Interviewer: The target is an octopus Mind bomb SH3 repeat domain-containing protein: MGLIVSRRKFKEDELVKVNVDVDMLKMMQKGHGGWDPRMEDLIGQVGSVHGIYPSGDVVVEYREIRAYLTFNPDALTKVNQ

The starting nanobody, numbered sequentially: EVQLQESGGGLVQAGGSLRLSCAASGSISSDAIIGWYRQAPGKQREVVAVIVSITSRLYVDSVKGRFTISRDNAKNTVYLQMNSLKPEDTAVYYCNVYDRYIPKILEWGKGTLVTVSS

Predicted complex (target, then binder):
């Protein structure tokens, strides 16, 4: 089996961070919810998984700014609590 | 800690080819995200090509069909094959690598200069 899962599986309430630089994130967001200007300041910040679309795109909640943002799952890294 | 060094730049005439190398000081995970970027004088750095996964590559539209990103795991090296070069490809080229399990962003290297003359 040479298949490597290119998309990490996420589940509700997991803690995550964006783990790519801003230029990479802009590229990766194309076709995966798109770019929101707030995303630049959220790189490296902890959010919690709110939901996952059938496409695999992940909705992340950032409670401090009361925002829900959709990310390409490949841009996210799980954070140990 | 993995360190990255870019090489292979130089002066080339339009229509020519160059192959850039990004050598890693250690093993790069098979599912790491690997990108090539470029920065032309007075412009913002832009992503040029990405290995998202073993089976998935992304390219900025201006280089599709001309540039190919690849990796050689045995040599811990990532390549950017650049064909049909144009003067607008002139830039300093950089690579970077992102681990999917450790949320750490590596410092940028010095890059490698590509100059395409008309």
């Amino acid at each position: 089996m040479g298949l490597i899962v290119s998309r990490r599986k996420f589940k509700e309430d997991e803690l995550v961070k964006v783990n790519v630089d801003v230029d990479m994130l802009k590229m990766m967001q194309k076709g995966h919810g798109g770019w929101d200007p707030r995303m630049e300041d959220l790189i490296g910040q902890v959010g919690s998984v709110h939901g996952i679309y059938p496409s695999g795109d992940v909705v992340v909640e950032y409670r401090e700014i009361r925002a829900y943002l959709t990310f390409n799952p490949d841009a996210l890294t799980k954070v140990n609590q | 800690e993995v360190q990255l060094q870019e090489s292979g730049g130089g002066l080339v005439q339009a229509g020519g080819s160059l192959r850039l190398s990004c050598a890693a000081s250690g093993s790069i995970s098979s599912d790491a995200i690997i990108g090539w970027y470029r920065q032309a004088p007075g412009k913002q750095r832009e992503v040029v090509a990405v290995i998202v996964s073993i089976t998935s590559r992304l390219y900025v539209d201006s280089v599709k069909g001309r540039f190919t990103i690849s990796r050689d795991n045995a040599k811990n090296t990532v390549y950017l094959q650049m064909n049909s070069l144009k003067p607008e490809d002139t830039a300093v080229y950089y690579c970077n690598v992102y681990d999917r399990y450790i949320p750490k962003i590596l410092e940028w290297g010095k890059g490698t200069l590509v100059t395409v003359s008309s």

Designer: All structures and outcomes here are computed predictions, not measurements.

Interviewer: First come binder substitutions D31L and Y98F. D31 grazes target I4, while Y98, in CDR3, rests against target V20 and D21 and hydrogen-bonds to D21. How does this variant fare against the start, our baseline?

Designer: It fares worse in the prediction. L31 grazes target R7. F98 adds target M24 but lacks the hydroxyl that bonds to D21, a plausible cost. Binder R100 also loses its salt bridge to target D74.

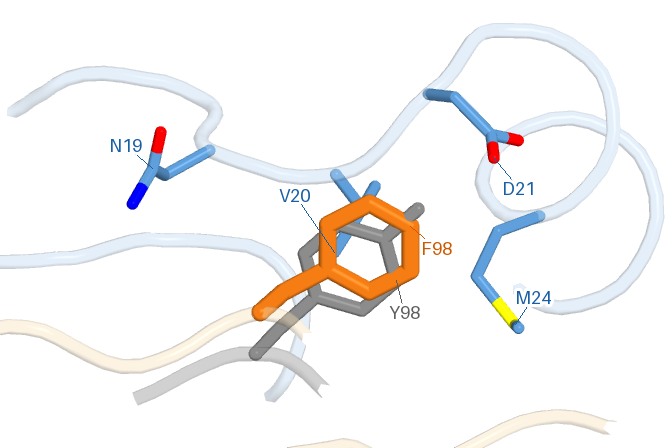
Y98F beside target N19, V20, D21 and M24, with the old side chain gray, the new orange and the target blue. In every panel, a dashed line is a polar contact in that particular model; a bond that most other predictions lack is treated as absent in the text.

Interviewer: I33, in CDR1, touches target M24, M28 and D74; P103 touches target K17 and T77. I33L with P103N: gain, loss or wash?

Designer: A large predicted loss. No reliable pose emerges, so contacts cannot explain it.

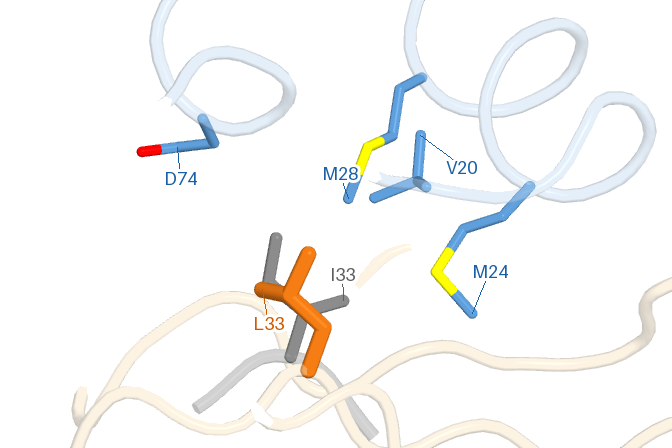
I33L with target V20, M24, M28 and D74.

Interviewer: D99's backbone bonds to target N19, and Y101 leans on target R8. What do D99S and Y101D do to binding?

Designer: They impair predicted binding. S99 only brushes N19, D101 finds no steady partner, and binder K104 loses its backbone bond to N19. CDR3's hold on the target probably loosens.

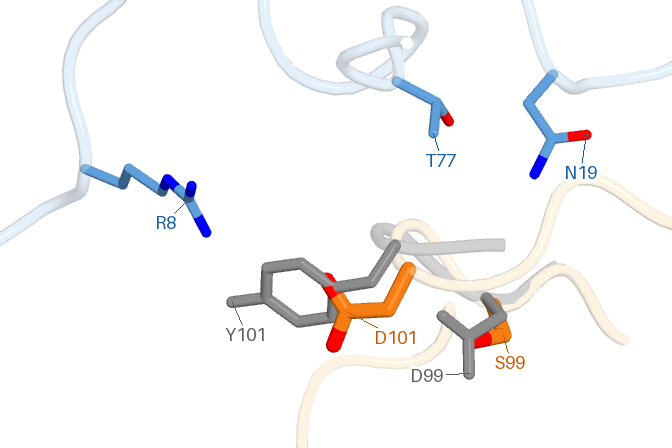
Y101D and D99S with target R8, N19 and T77.

Interviewer: Besides Y101's contact with target R8, I102's backbone bonds to target N19. With Y101R and I102T, do we lose affinity?

Designer: Yes, predicted affinity falls. R101 has no stable contact, and both T102 and binder K104 lack the backbone bonds to N19, again suggesting a looser loop.

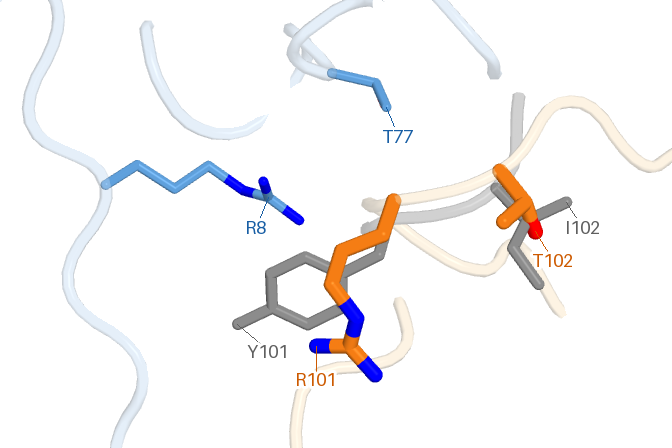
Y101R and I102T with target R8 and T77.

Interviewer: L58, in CDR2, skims target M27. R100 salt-bridges target D74 and makes backbone bonds with target R8 and T77. Evaluate L58Y with R100Q: better, worse or equivalent?

Designer: A better binder, as modelled, and the new baseline. The pose shifts. Y58 lies against target M27, M28 and D74 and hydrogen-bonds to N72 and D74, while Q100 touches T77. Binder S56 also bonds to D74, and I33 reaches target V20. A ring suits methionines and a hydroxyl suits polar neighbours, which may outweigh the lost salt bridge and two lost backbone bonds to target N19. Neither substitution is isolated, though.

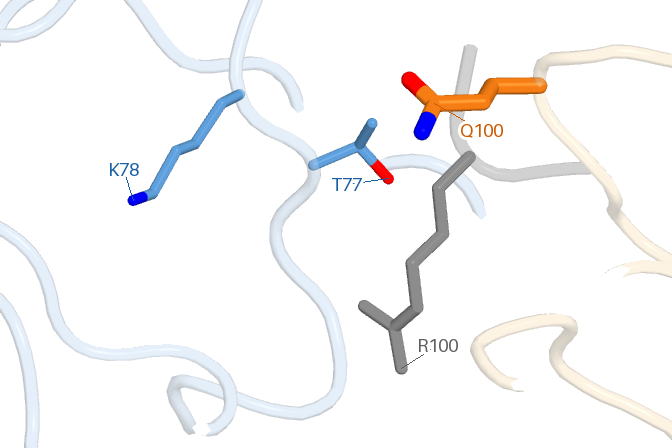
R100Q with target T77 and K78, the old binder laid onto the new pose.

Interviewer: S53 grazes target R7. Y98 now touches target N19, V20, D21 and M24, still bonding to D21. How do S53N and Y98N fare?

Designer: Worse, by prediction. N53 brushes target D74. N98 hydrogen-bonds to N19, which probably cannot make up for the ring's broad contact and the D21 bond.

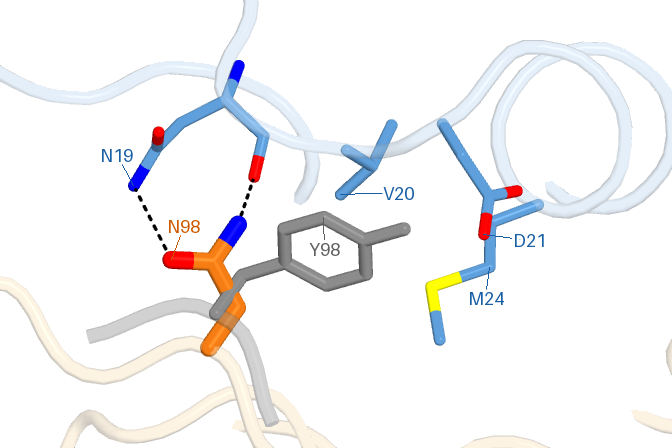
Y98N with target N19, V20, D21 and M24.

Interviewer: I33 sits against target V20 and M24, and Q100 against target T77. Quick check on I33L with Q100R: gain, loss or wash?

Designer: A computed loss. L33 adds target M28. The restored arginine bonds to the backbone of target D74 and L76 but lies near target R8, where like charges may repel.

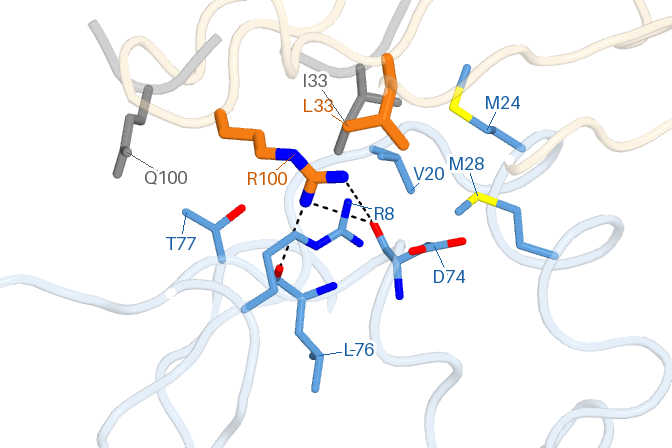
I33L and Q100R with target R8, V20, M24, M28 and D74.

Interviewer: I33 and Y98 both touch target V20 and M24, and Y98 bonds to target D21. Explain what I33F with Y98F does.

Designer: It sharply impairs predicted binding. F33 trades M24 for target M28, D74 and A75, and binder V52 loses D74. F98 loses N19, V20 and the D21 bond. Extra bulk and the missing hydroxyl may both hurt.

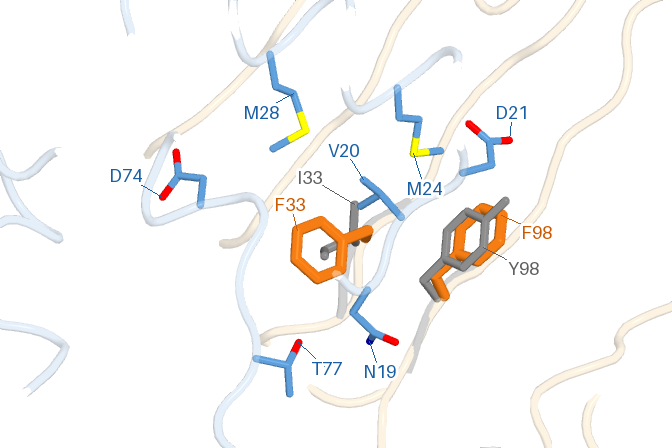
I33F and Y98F with target V20, D21, M24, M28 and D74.

Interviewer: Neither I54, in CDR2, nor Y101 has a steady target contact now. Do I54E and Y101L cost affinity?

Designer: No, we gain it in the prediction, and this becomes the baseline. Neither new residue holds a target contact either, so the contacts leave the gain unexplained.

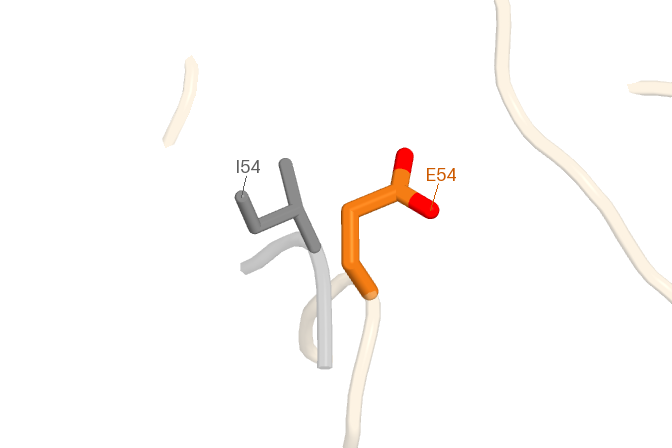
I54E, with no target residue close enough to draw.

Interviewer: S56 hydrogen-bonds to target D74, and K104 has no steady partner. Are S56R and K104R better, worse or equivalent?

Designer: Worse, as computed. R104 stays unengaged, while R56 lies against D74 and forms a salt bridge. A long, flexible arginine may fit less well than serine's compact hydrogen bond.

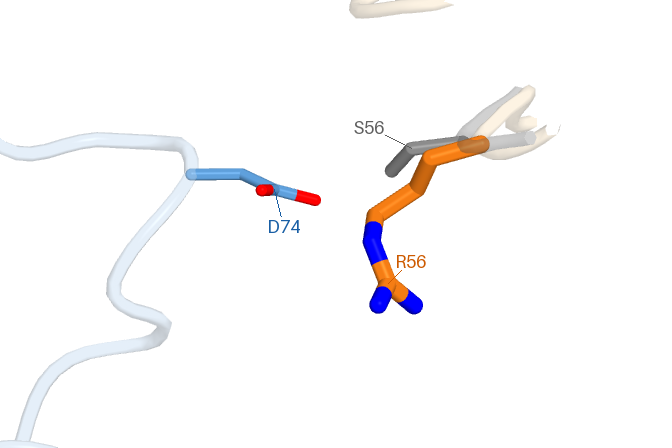
S56R with target D74.

Interviewer: Now S56R, again replacing the serine bonded to target D74, comes with P103N, at a proline currently without steady contact. How does that fare?

Designer: It is predicted to fare worse. The salt bridge forms again, and N103 just grazes target K17. The shared arginine is a suspect, though never tested alone.

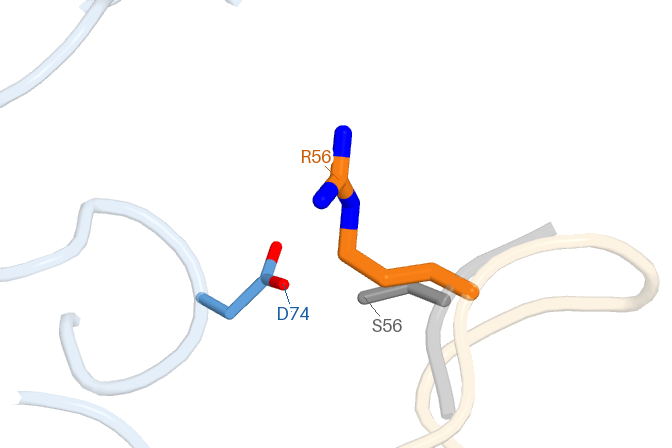
S56R beside target D74.

Interviewer: Take I33L with S56R, where I33 touches target V20 and M24 and S56 bonds to target D74. Gain, loss or wash?

Designer: A modelled loss. L33 swaps V20 for target M28. R56 bridges to D74, but binder Y58 loses that residue and framework Y37 loses M24. The substitutions seem to disturb their neighbours.

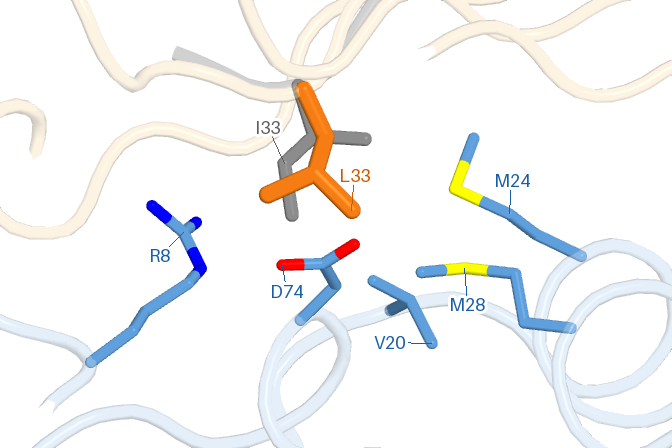
I33L with target V20, M24, M28 and D74.

Interviewer: What do I33L and P103N do on this baseline, with I33 against target V20 and M24 and P103 unengaged?

Designer: They greatly impair predicted binding. L33 touches only target M28, N103 brushes target N19, and binder Y37 no longer rests against target D21. Leucine branches further from the backbone, perhaps fitting poorly, and losing proline may slacken CDR3.

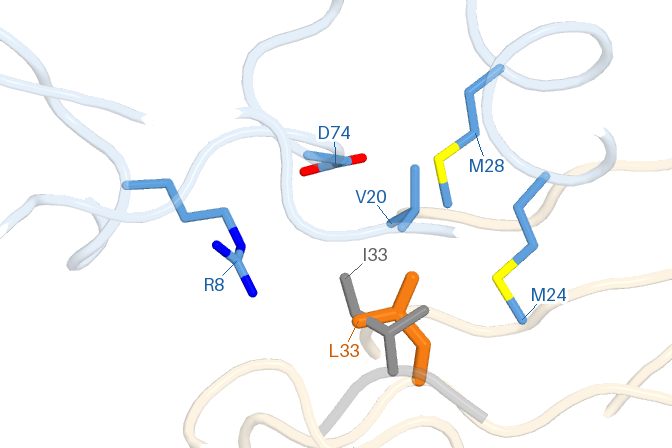
I33L near target V20, M24 and M28.

Interviewer: I105 has no steady contact, unlike I33 on target V20 and M24. If we make I33L and I105S, do we lose affinity?

Designer: Yes, expected affinity falls, even though binder D31 gains a salt bridge to target R8. S105 stays unengaged, and L33 trades M24 for target M28. Every variant containing L33 does worse, which suggests isoleucine's shape matters, though each carries a second substitution.

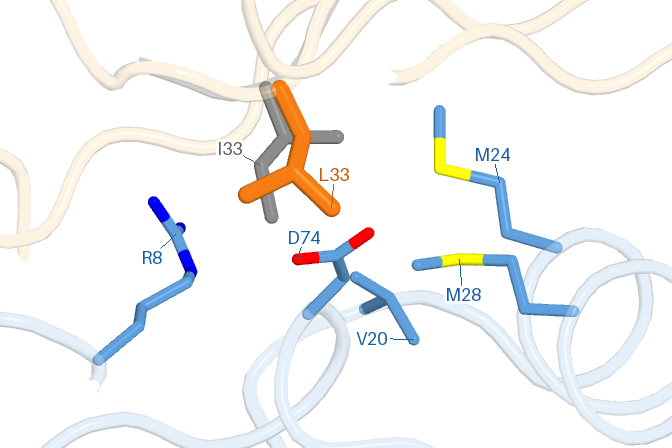
I33L with target R8, V20, M24 and M28.

Interviewer: V52, in CDR2, sits against target D74, and D99 grazes target N19. Evaluate V52L with D99S.

Designer: A far worse binder, by prediction. The pose shifts, leaving L52 skimming target M27 and M28, and S99 skimming N19 and T77. Binder S56 loses its D74 bond, I33 loses target V20, and V47 loses M27. Position 52 may have little spare room.

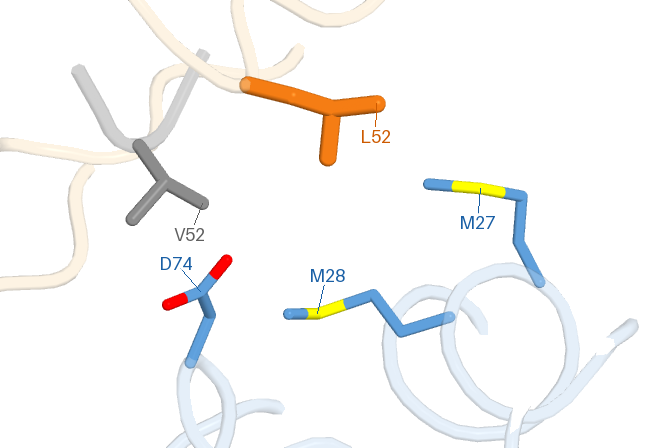
V52L with target M27, M28 and D74.

Interviewer: Y58 covers target M27 and M28 and bonds to N72 and D74. Y98 covers target V20, D21 and M24 and bonds to D21. How do Y58R and Y98H fare?

Designer: Far worse in the model, with a shifted pose. H98 keeps tyrosine's contacts, but R58 merely brushes target M28, H32 and N72, and binder S56 loses its D74 bond. That points toward position 58, without isolating it.

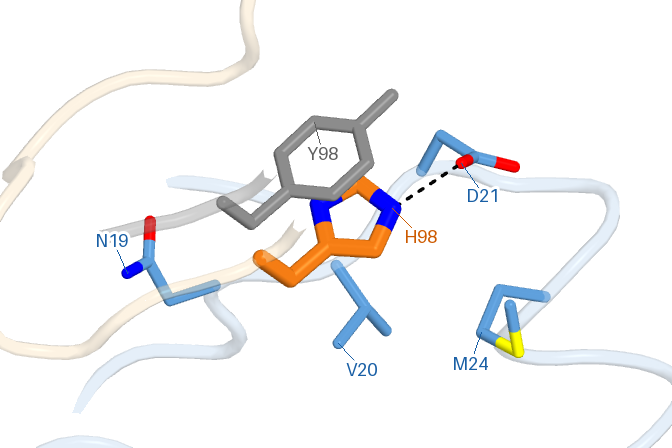
Y98H with target N19, V20, D21 and M24.

Interviewer: V52 rests on target D74, and Q100 lightly touches target N19, T77 and K78. V52Y with Q100L: gain, loss or wash?

Designer: A large predicted loss, with no trustworthy pose to inspect. Crowding at 52 would fit the leucine result, but that is inference.

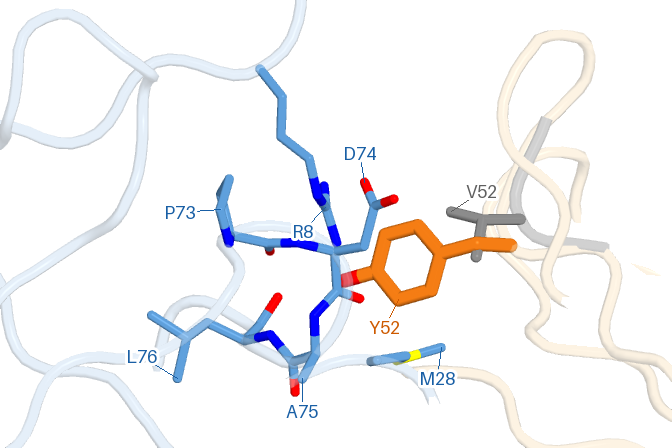
V52Y laid onto the earlier pose, with target M28, P73, D74 and A75.

Interviewer: Which design comes out best?

Designer: The one carrying L58Y, R100Q, I54E and Y101L. It is predicted to bind far better than the start, with moderate confidence in the interface: EVQLQESGGGLVQAGGSLRLSCAASGSISSDAIIGWYRQAPGKQREVVAVIVSETSRYYVDSVKGRFTISRDNAKNTVYLQMNSLKPEDTAVYYCNVYDQLIPKILEWGKGTLVTVSS

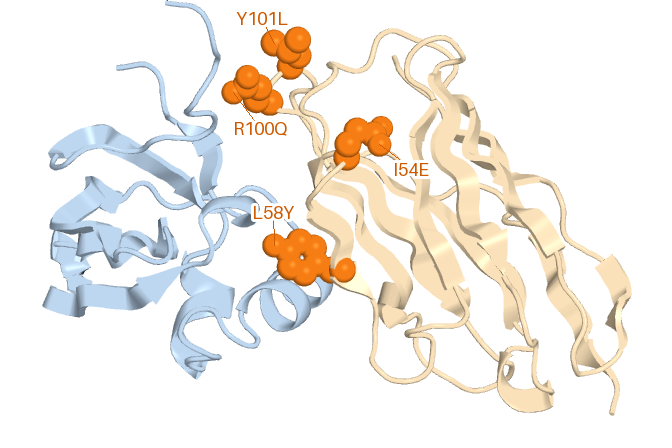
The final complex, target pale blue and binder pale orange, with changed side chains as orange spheres.

Interviewer: What does this target want from a binder?

Designer: The predictions favor nonpolar cover for the target's V20 and helical M24, M27 and M28, with hydrogen bonds to its D21, N72 and D74. Binder tyrosines do both jobs: Y37 and Y98 bond to D21, and Y58 bonds to N72 and D74. Between them, binder I33, V47 and V50 supply compact hydrophobic contact, while small V52 and S56 meet target D74.

Since substitutions always come in pairs, the cautions are inferences. The predictions favor keeping the tyrosines at 58 and 98 and isoleucine at 33, and avoiding extra bulk at 52 and arginine at 56, 58 or, in this pose, 100. A new salt bridge is no guarantee of better predicted binding here.